The target was the Sigma 54 modulation/S30EA-like ribosomal protein.

Target sequence: MPTIEVEVRGEMPPDSAEYARTMVLAVARHARESVLSARVRLTQGRDPKAERSVVARATMDVNGRPARARVAAETTHEAIDLLRNRLDYRLARLEHWRLWPGSMSADPYEQRPGQPKP

Starting binder sequence: SEEERRFRRESRRLVRDINRVIEEYKGTDEIEDMIEDIRDAVDRFVDRIGNQRAYIDVPLPGRNKILRIKIENGIIYQGLAKGNKPLTIRQ

Co-folded model of the target and the binder:
């Protein structure tokens, strides 16, 4: 079972965090590799009249490989549903992507946003 | 040939999709999310060109870097290179 953190910013339906947790578990169940951890952030924008005022973002550790997605939608449940679909698609495609030999010059201490530091 | 016309059509679609992603993230620091959206577009392109080979250079505005992509036998190789080159797609 992955370690799951859900952060909610702004006013949202009371079931939002649980719906996001259920989404992560569904993605992890269908993944070809182990999902070790997931962090989900749900943000309700200040202008609720905006067509895509809810932003959902996830970062996952899939057996040592990062996977992420960001979506925007009108409602929290719609955003979480879109996020699931995007994560499912990206996780299914991880094995198709390779590093081009000689392209990695990054020091192991260079970190991408959203990754925990040692 | 029909394969050549498909490649050209799908290349034009990929250029539009990538330019749309770059414009969407203009002025942000969300480079990793931008790259993921670009990779989605590349995934769709690969699915539509079959087994054709392709080389793609994607400029990362404001970063003096190029995302370089090679597609061969259904495998997508990616890497970063320094430089400022236009968005290009070739076989």
């Amino acid at each position: 079972m992955p370690t799951i953190e859900v952060e909610v910013r702004g006013e949202m339906p009371p079931d939002s965090a649980e719906y996001a947790r259920t989404m992560v578990l569904a993605v992890a169940r269908h993944a070809r590799e182990s999902v070790l951890s997931a962090r989900v952030r749900l943000t309700q924008g200040r202008d609720p009249k905006a067509e895509r005022s809810v932003v959902a973002r996830a970062t996952m550790d899939v057996n040592g490989r990062p996977a992420r997605a960001r979506v925007a939608a009108e409602t929290t449940h719609e955003a979480i549903d879109l996020l699931r679909n995007r994560l499912d698609y990206r996780l299914a495609r991880l094995e198709h992507w390779r590093l081009w030999p000689g392209s990695m010059s990054a020091d192991p201490y260079e970190q991408r946003p959203g990754q925990p530091k040692p | 040939s029909e394969e050549e016309r498909r490649f050209r059509r799908e290349s034009r679609r990929l250029v539009r999709d990538i330019n749309r992603v770059i414009e969407e993230y203009k002025g942000t620091d969300e480079i990793e999310d931008m790259i993921e959206d670009i990779r989605d577009a590349v995934d769709r392109f690969v699915d539509r060109i079959g087994n054709q080979r392709a080389y793609i250079d994607v400029p990362l505005p404001g970063r003096n870097k190029i995302l370089r992509i090679k597609i061969e036998n259904g495998i997508i190789y990616q890497g970063l290179a320094k430089g400022n080159k236009p968005l290009t797609i070739r076989q």

All structures and effects on binding described here were computed, and none was measured in a laboratory.

## Mutant 1: E24I and Y25T

The E24I and Y25T substitutions greatly reduced predicted affinity relative to the starting design, the first reference. In the binder's first helix, position 24 made no steady target contact in either form, and T25 lost the faint contact of Y25 with target R70. So small a change did not explain the result. Here and throughout, mutations were carried forward only if the mutant improved on the reference.

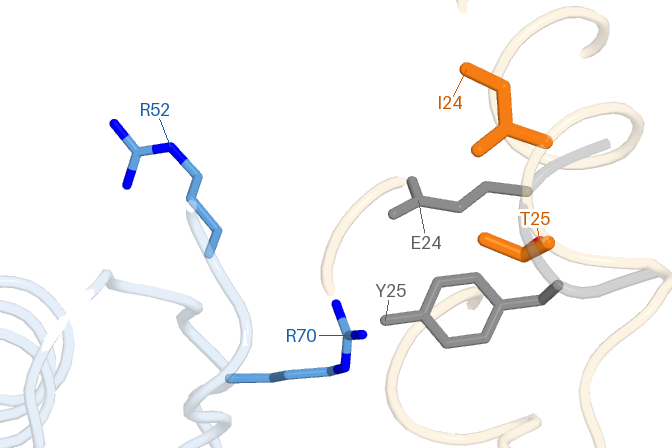
E24I and Y25T near target R52 and R70, with old side chains gray, new ones orange and target residues blue. Dashes in these pictures mark polar contacts in a single prediction; the text goes by what most predictions agree on, which may be fewer bonds.

## Mutant 2: E32L and K65L

The E32L/K65L mutant was predicted to bind more strongly than the reference. In the binder's second helix, L32 gave up the glutamate's salt bridge to target R68 but still packed against it, plausibly because an arginine's aliphatic stem suits a nonpolar neighbor. Position 65, on the second strand, had no steady target contact before or after. Neither mutation could be credited alone, and the pair became part of the reference.

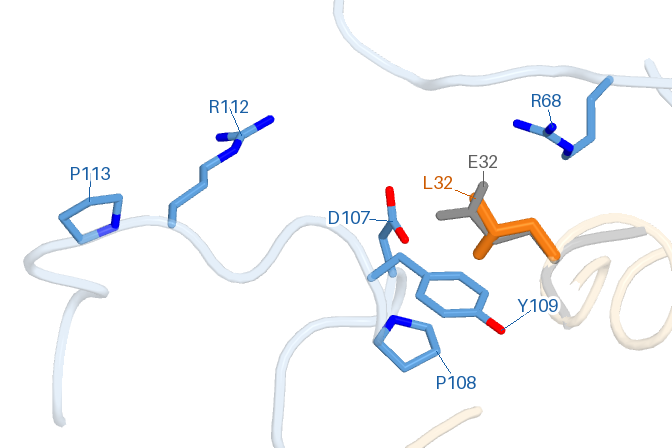
E32L with target R68, P108 and Y109.

## Mutant 3: D29F and D43W

In the D29F/D43W mutant, the modelled interaction was weakened. Binder loop position 29 stayed clear of the target. On the second helix, D43 had packed against target Y89, R93 and W97 and hydrogen-bonded to W97. Tryptophan kept the packing and reached H96, but lost the hydrogen bond, while binder D47 lost its salt bridge to R93. Extra bulk apparently did not replace these polar contacts.

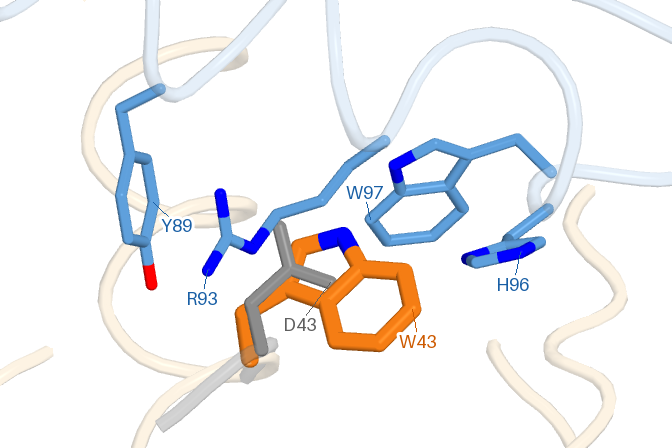
D43W with target Y89, R93, H96 and W97.

## Mutant 4: D37A and Q78F

The D37A and Q78F substitutions sharply lowered predicted affinity. Alanine removed the salt bridges from the binder's second helix to target R86 and R90, although binder E36 took up R90. On the third strand, F78 kept its backbone hydrogen bonds to target R98 and W100 and extended its packing from W97 to R98 and L99. Binder D40 came away from target Y89. The lost charge was a plausible cause, but was not tested alone.

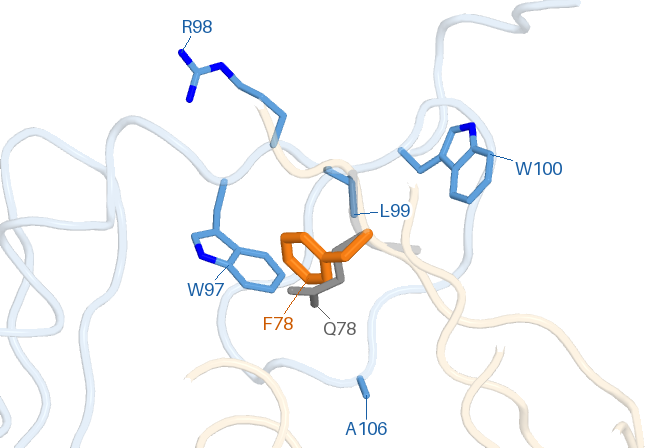
Q78F with target W97, R98, L99 and W100.

## Mutant 5: R39F and K70M

The R39F/K70M mutant was a much weaker binder than the reference in the model. On the binder's second helix, F39 packed on target W97, as arginine had, and also on R93. On the second strand, M70 preserved the lysine's packing on target W100. Salt bridges shifted, with target R93 trading binder D47 for E36 and D40, and binder D33 releasing target R68. The positive charges may have helped to organize the neighboring acids.

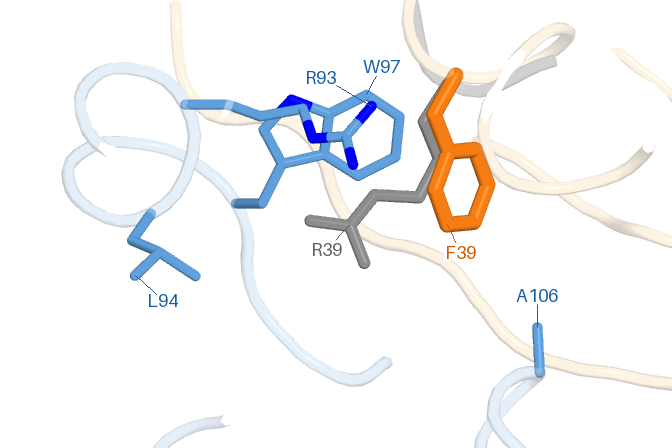
R39F with target R93, L94 and W97.

## Mutant 6: D29F and I76W

In the D29F/I76W mutant, the predicted interaction was greatly weakened. Binder F29 again made no steady contact. On the third strand, I76 had formed backbone hydrogen bonds with target H96 and R98. W76 still packed on target W97 but lost the bond to H96, suggesting that the large ring disturbed the strand pairing.

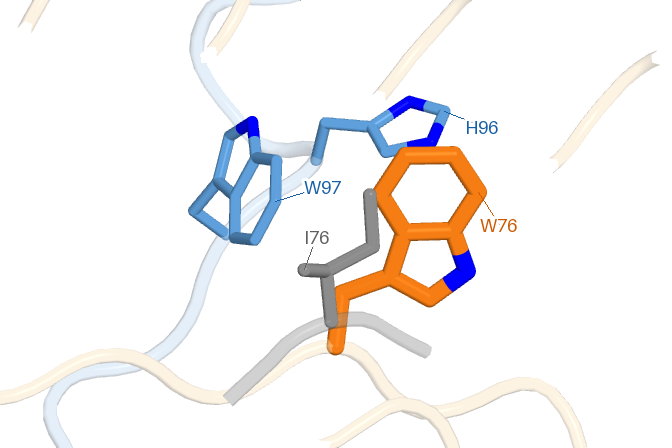
I76W with target H96 and W97, the old binder laid onto the new pose.

## Mutant 7: L32E and Q78F

The L32E and Q78F substitutions reduced computed affinity substantially. The restored binder E32 only grazed target R68 and did not recover its salt bridge. Binder F78 kept its backbone bonds and packed on target W97, R98 and A106. As in mutant 4, binder D40 left target Y89, hinting that phenylalanine at 78 disturbed the seating of the helix.

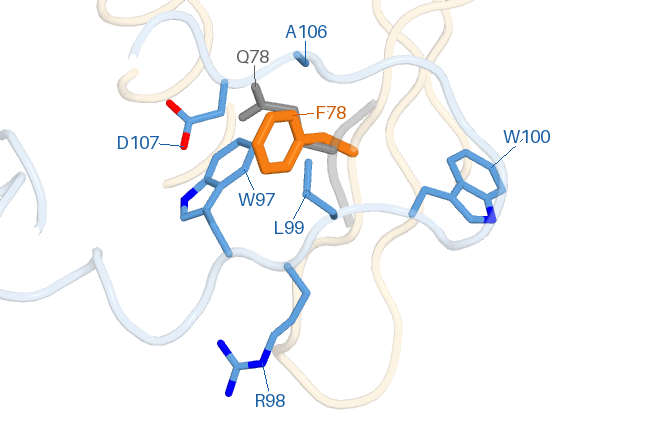
Q78F with target W97, R98 and A106.

## Mutant 8: R39L and L80D

The R39L/L80D mutant was expected to bind far more weakly than the reference. Binder L39 packed on target R93 instead of W97, and R93 again exchanged binder D47 for E36. On the third strand, D80 lay against target S105, whereas leucine had packed on M104. Replacing that nonpolar contact with a charge, which is costly to strip of water, may have added to the loss.

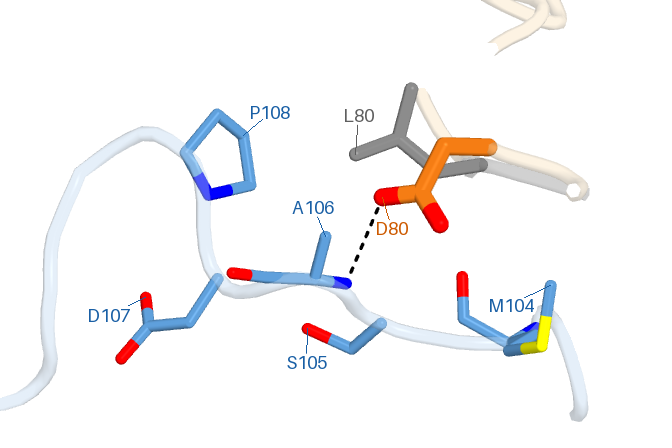
L80D with target M104, S105 and A106.

## Mutant 9: S1D and R39L

In the S1D/R39L mutant, the modelled interaction was severely weakened. The binder could not be placed reliably, so no new contacts could be read. Its terminal S1 had made no steady target contact, whereas R39 had rested on target W97, making R39L the likelier cause.

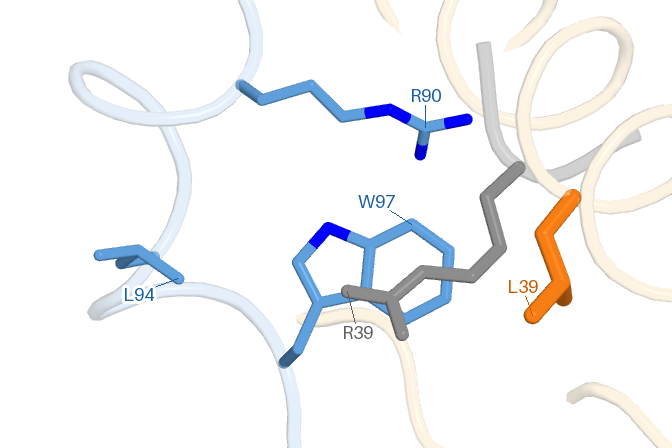
R39L with target R90, L94 and W97.

## Mutant 10: I31K and Y77S

The I31K and Y77S substitutions caused a large fall in predicted affinity. Position 31, in the binder's second helix, made no steady target contact with either residue. On the third strand, Y77 had packed against target R98 and W100, but serine reached only W100. The aromatic ring probably supplied a broad surface that serine could not.

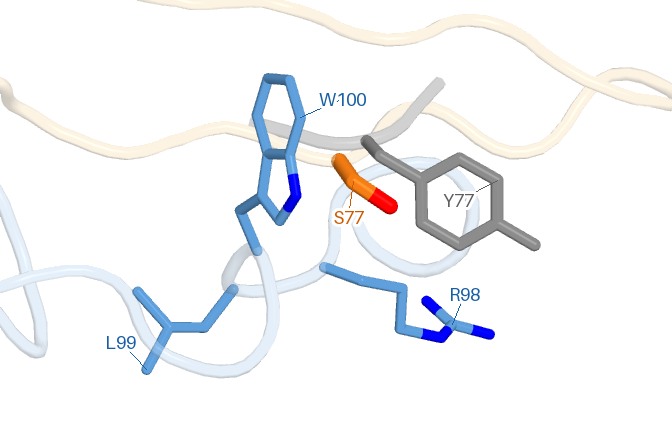
Y77S with target R98, L99 and W100.

## Mutant 11: R68W and G74S

The R68W/G74S mutant was predicted to be a weaker binder than the reference. On the binder's second strand, W68 packed on target W100 as arginine had, while loop position 74 still only brushed target H96. The binder shifted, its K70 leaving target W100 and its Q78 meeting L99. The new ring may have displaced the lysine.

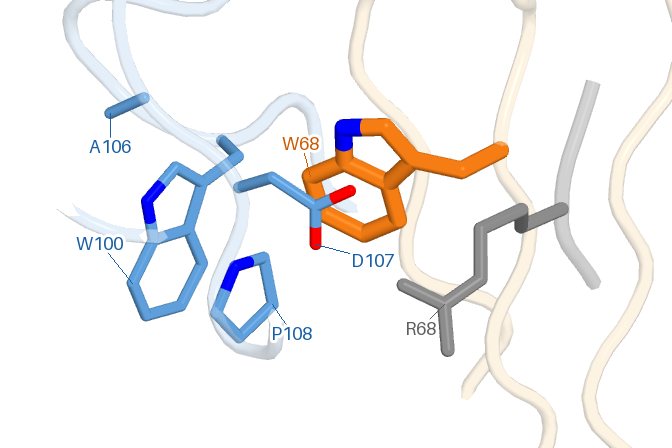
R68W with target W100, A106 and P108.

## Mutant 12: D40N and R44Y

In the D40N/R44Y mutant, the computed interaction was much weaker. Binder D40 had packed on target Y89 and R90 and formed a salt bridge with R90, but neutral N40 only skimmed R86 and R90. One helical turn along, Y44 gained a backbone hydrogen bond with target Y89. Target R90 exchanged binder D37 for E36 and D43, a rearrangement that apparently did not compensate.

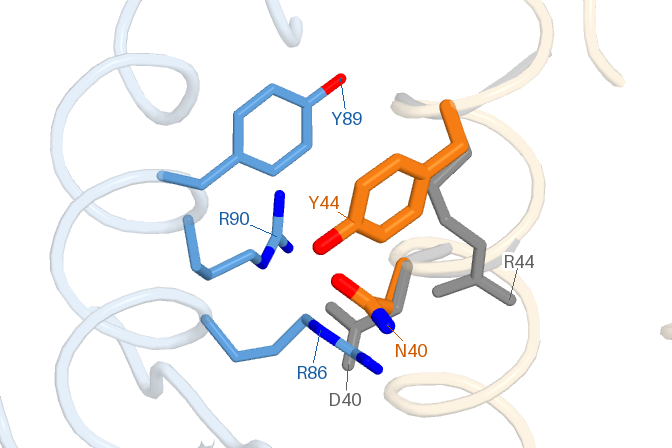
D40N and R44Y with target R86, Y89 and R90, the old binder laid onto the new pose.

## Mutant 13: Q78L and G79T

The Q78L and G79T substitutions reduced predicted affinity. Binder L78 retained the glutamine's packing on target W97 and its backbone bonds. T79 packed on target W100, which glycine had scarcely reached, and binder Y77 gained target P101. The contacts did not account for the decline.

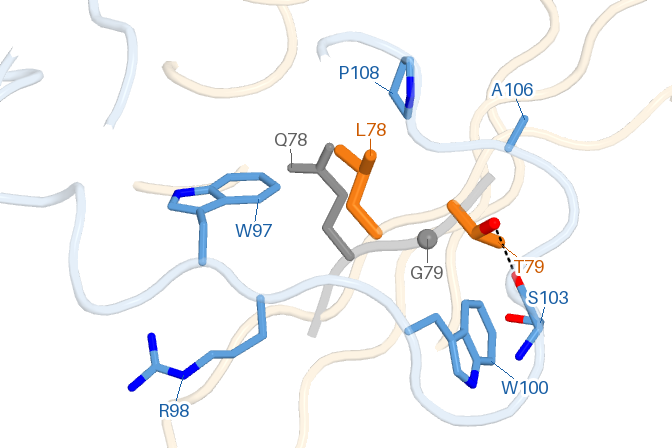
Q78L and G79T with target W97, R98 and W100.

## Mutant 14: L32A and V42A

The L32A/V42A mutant was modelled as a far weaker binder than the reference. Both mutations shortened side chains on the binder's second helix. Packing of position 32 on target R68 and of position 42 on target W97 dwindled to slight contact, and binder D33 stopped packing on target R70. Alanine was probably too small at one or both sites.

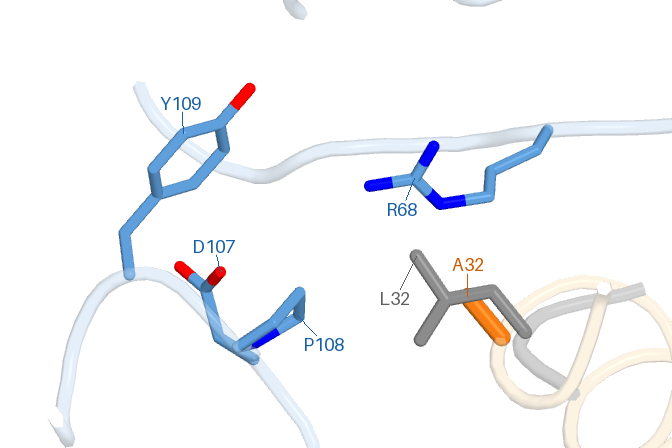
L32A with target R68, P108 and Y109.

## Mutant 15: D40A and I76M

In the D40A/I76M mutant, the predicted interaction was weakened. Binder A40 lost its hold on target Y89 and R90. That arginine exchanged binder D37 for E36 and lay close to the like charge of binder R39. Binder M76 kept the strand's backbone bonds and added packing on target H96, so the missing acid seemed the likelier cause.

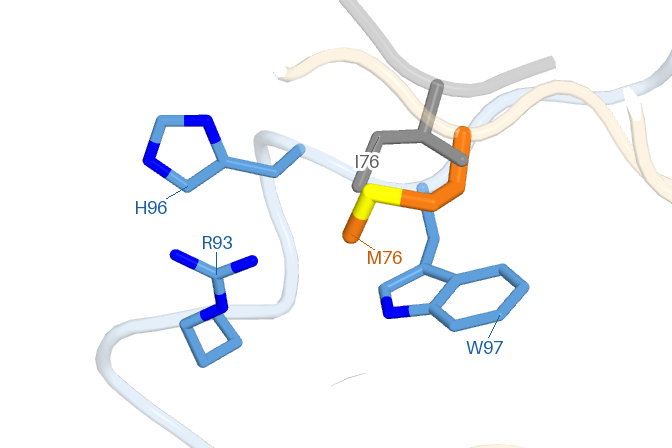
I76M with target R93, H96 and W97.

## Mutant 16: R39W and G79Y

The R39W and G79Y substitutions greatly reduced expected affinity, and no reliable binding arrangement emerged. Binder R39 had packed on target W97, and G79 had lain lightly against target W100 and S103. Either large ring might have crowded the interface, but this remained conjecture.

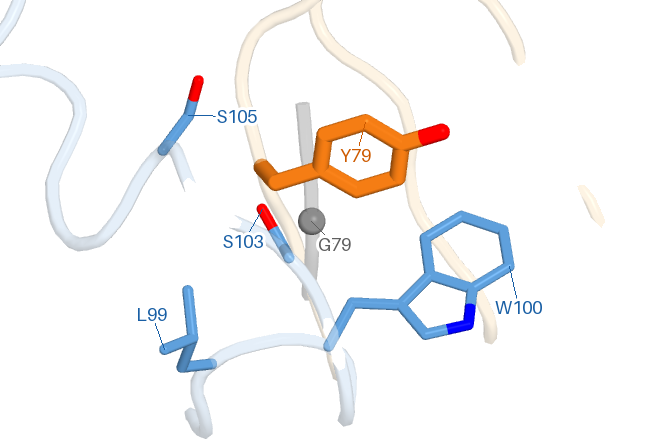
G79Y with target L99, W100 and S103.

## Mutant 17: R63W and L80Y

The R63W/L80Y mutant was predicted to bind more strongly than the reference. In a binder loop, R63 had made no steady contact, whereas W63 packed on target Y109, R112 and Q115 and formed a backbone hydrogen bond with R112. Binder Y80 exchanged the leucine's contact with target M104 for packing on A106, P108 and Q111, and hydrogen-bonded to the A106 backbone. Binder L65 also met Q111. Together, the rings appeared to secure the target's C-terminal segment, and this mutant became the reference.

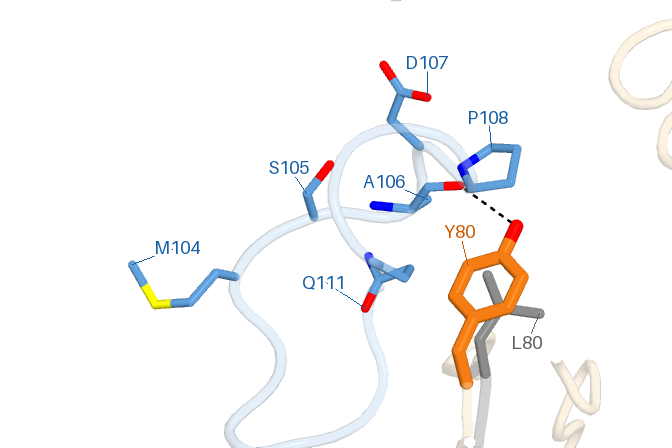
L80Y with target M104, A106, P108 and Q111.

## Mutant 18: L65F and Y80R

In the L65F/Y80R mutant, the modelled interaction was greatly weakened. Binder L65 had packed on target P108 and Q111, but F65 hardly reached P108. Binder R80 packed on P108 and hydrogen-bonded to its backbone, losing A106 and Q111. The binder shifted, and its I31, L32 and I35 all left P108, suggesting that the nonpolar cradle around this proline had opened.

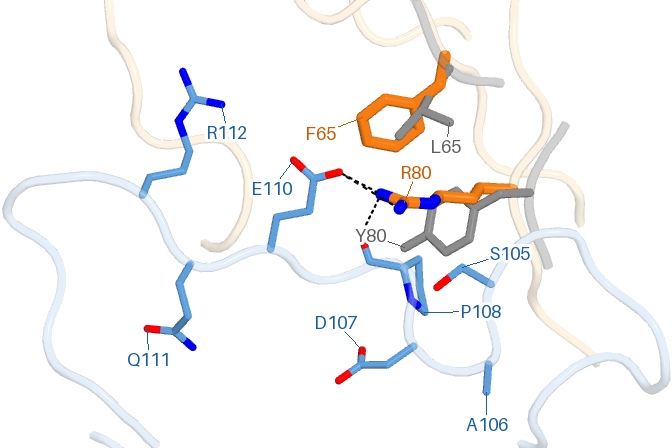
Y80R and L65F with target A106, P108 and Q111.

## Mutant 19: R44K and Y80A

The R44K and Y80A substitutions lowered predicted affinity. Binder position 44 still only grazed target Y89. Binder A80 packed on target M104 and A106 and made backbone hydrogen bonds with S103 and M104, but lost P108 and Q111. Packing of binder I35 on P108, W63 on R112 and L65 on Q111 also disappeared, so the tyrosine had probably supported its neighbors' contacts.

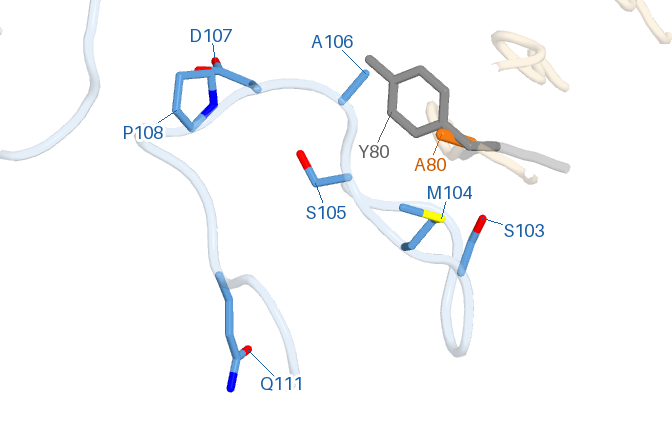
Y80A with target S103, M104, A106 and P108.

## The final design

Mutant 17 was the best design overall. It carried E32L, R63W, K65L and L80Y, and was predicted to bind far better than the starting design, with a confidently modelled interface.

Final binder sequence: SEEERRFRRESRRLVRDINRVIEEYKGTDEILDMIEDIRDAVDRFVDRIGNQRAYIDVPLPGWNLILRIKIENGIIYQGYAKGNKPLTIRQ

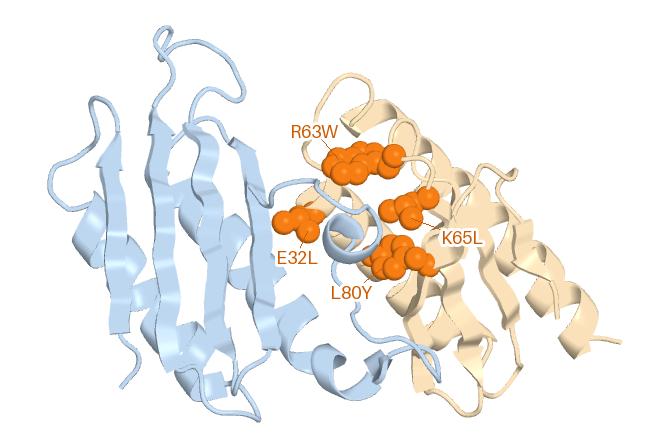
The final complex, with the target pale blue, the binder pale orange and side chains that differ from the start as orange spheres.

Because mutations came in pairs, the preferences at single positions were inferences. Along the binder's second helix, the predictions favored acids facing the target's arginines: D33 toward R57 and R68, D37 and D40 toward R90, and D47 toward R93. Target W97 was best served by binder R39, V42 and the hydrogen-bonding D43. Every mutant with a hydrophobic replacement for R39 fared much worse.

On the binder's third strand, the predictions favored I76 and Q78, whose backbones paired with target H96, R98 and W100, along with an aromatic Y77 and a small G79. Binder R68 and K70 supplied long side chains against target W100.

Around target P108 to Q115, they favored aliphatic binder residues at 31, 32, 35 and 65, tryptophan at 63 and tyrosine at 80. They disfavored removing the acids at 37, 40 or 43, shrinking 32, 42 or 77, placing a charge or alanine at 80, and introducing large rings at 39, 43, 65, 68, 76, 78 or 79.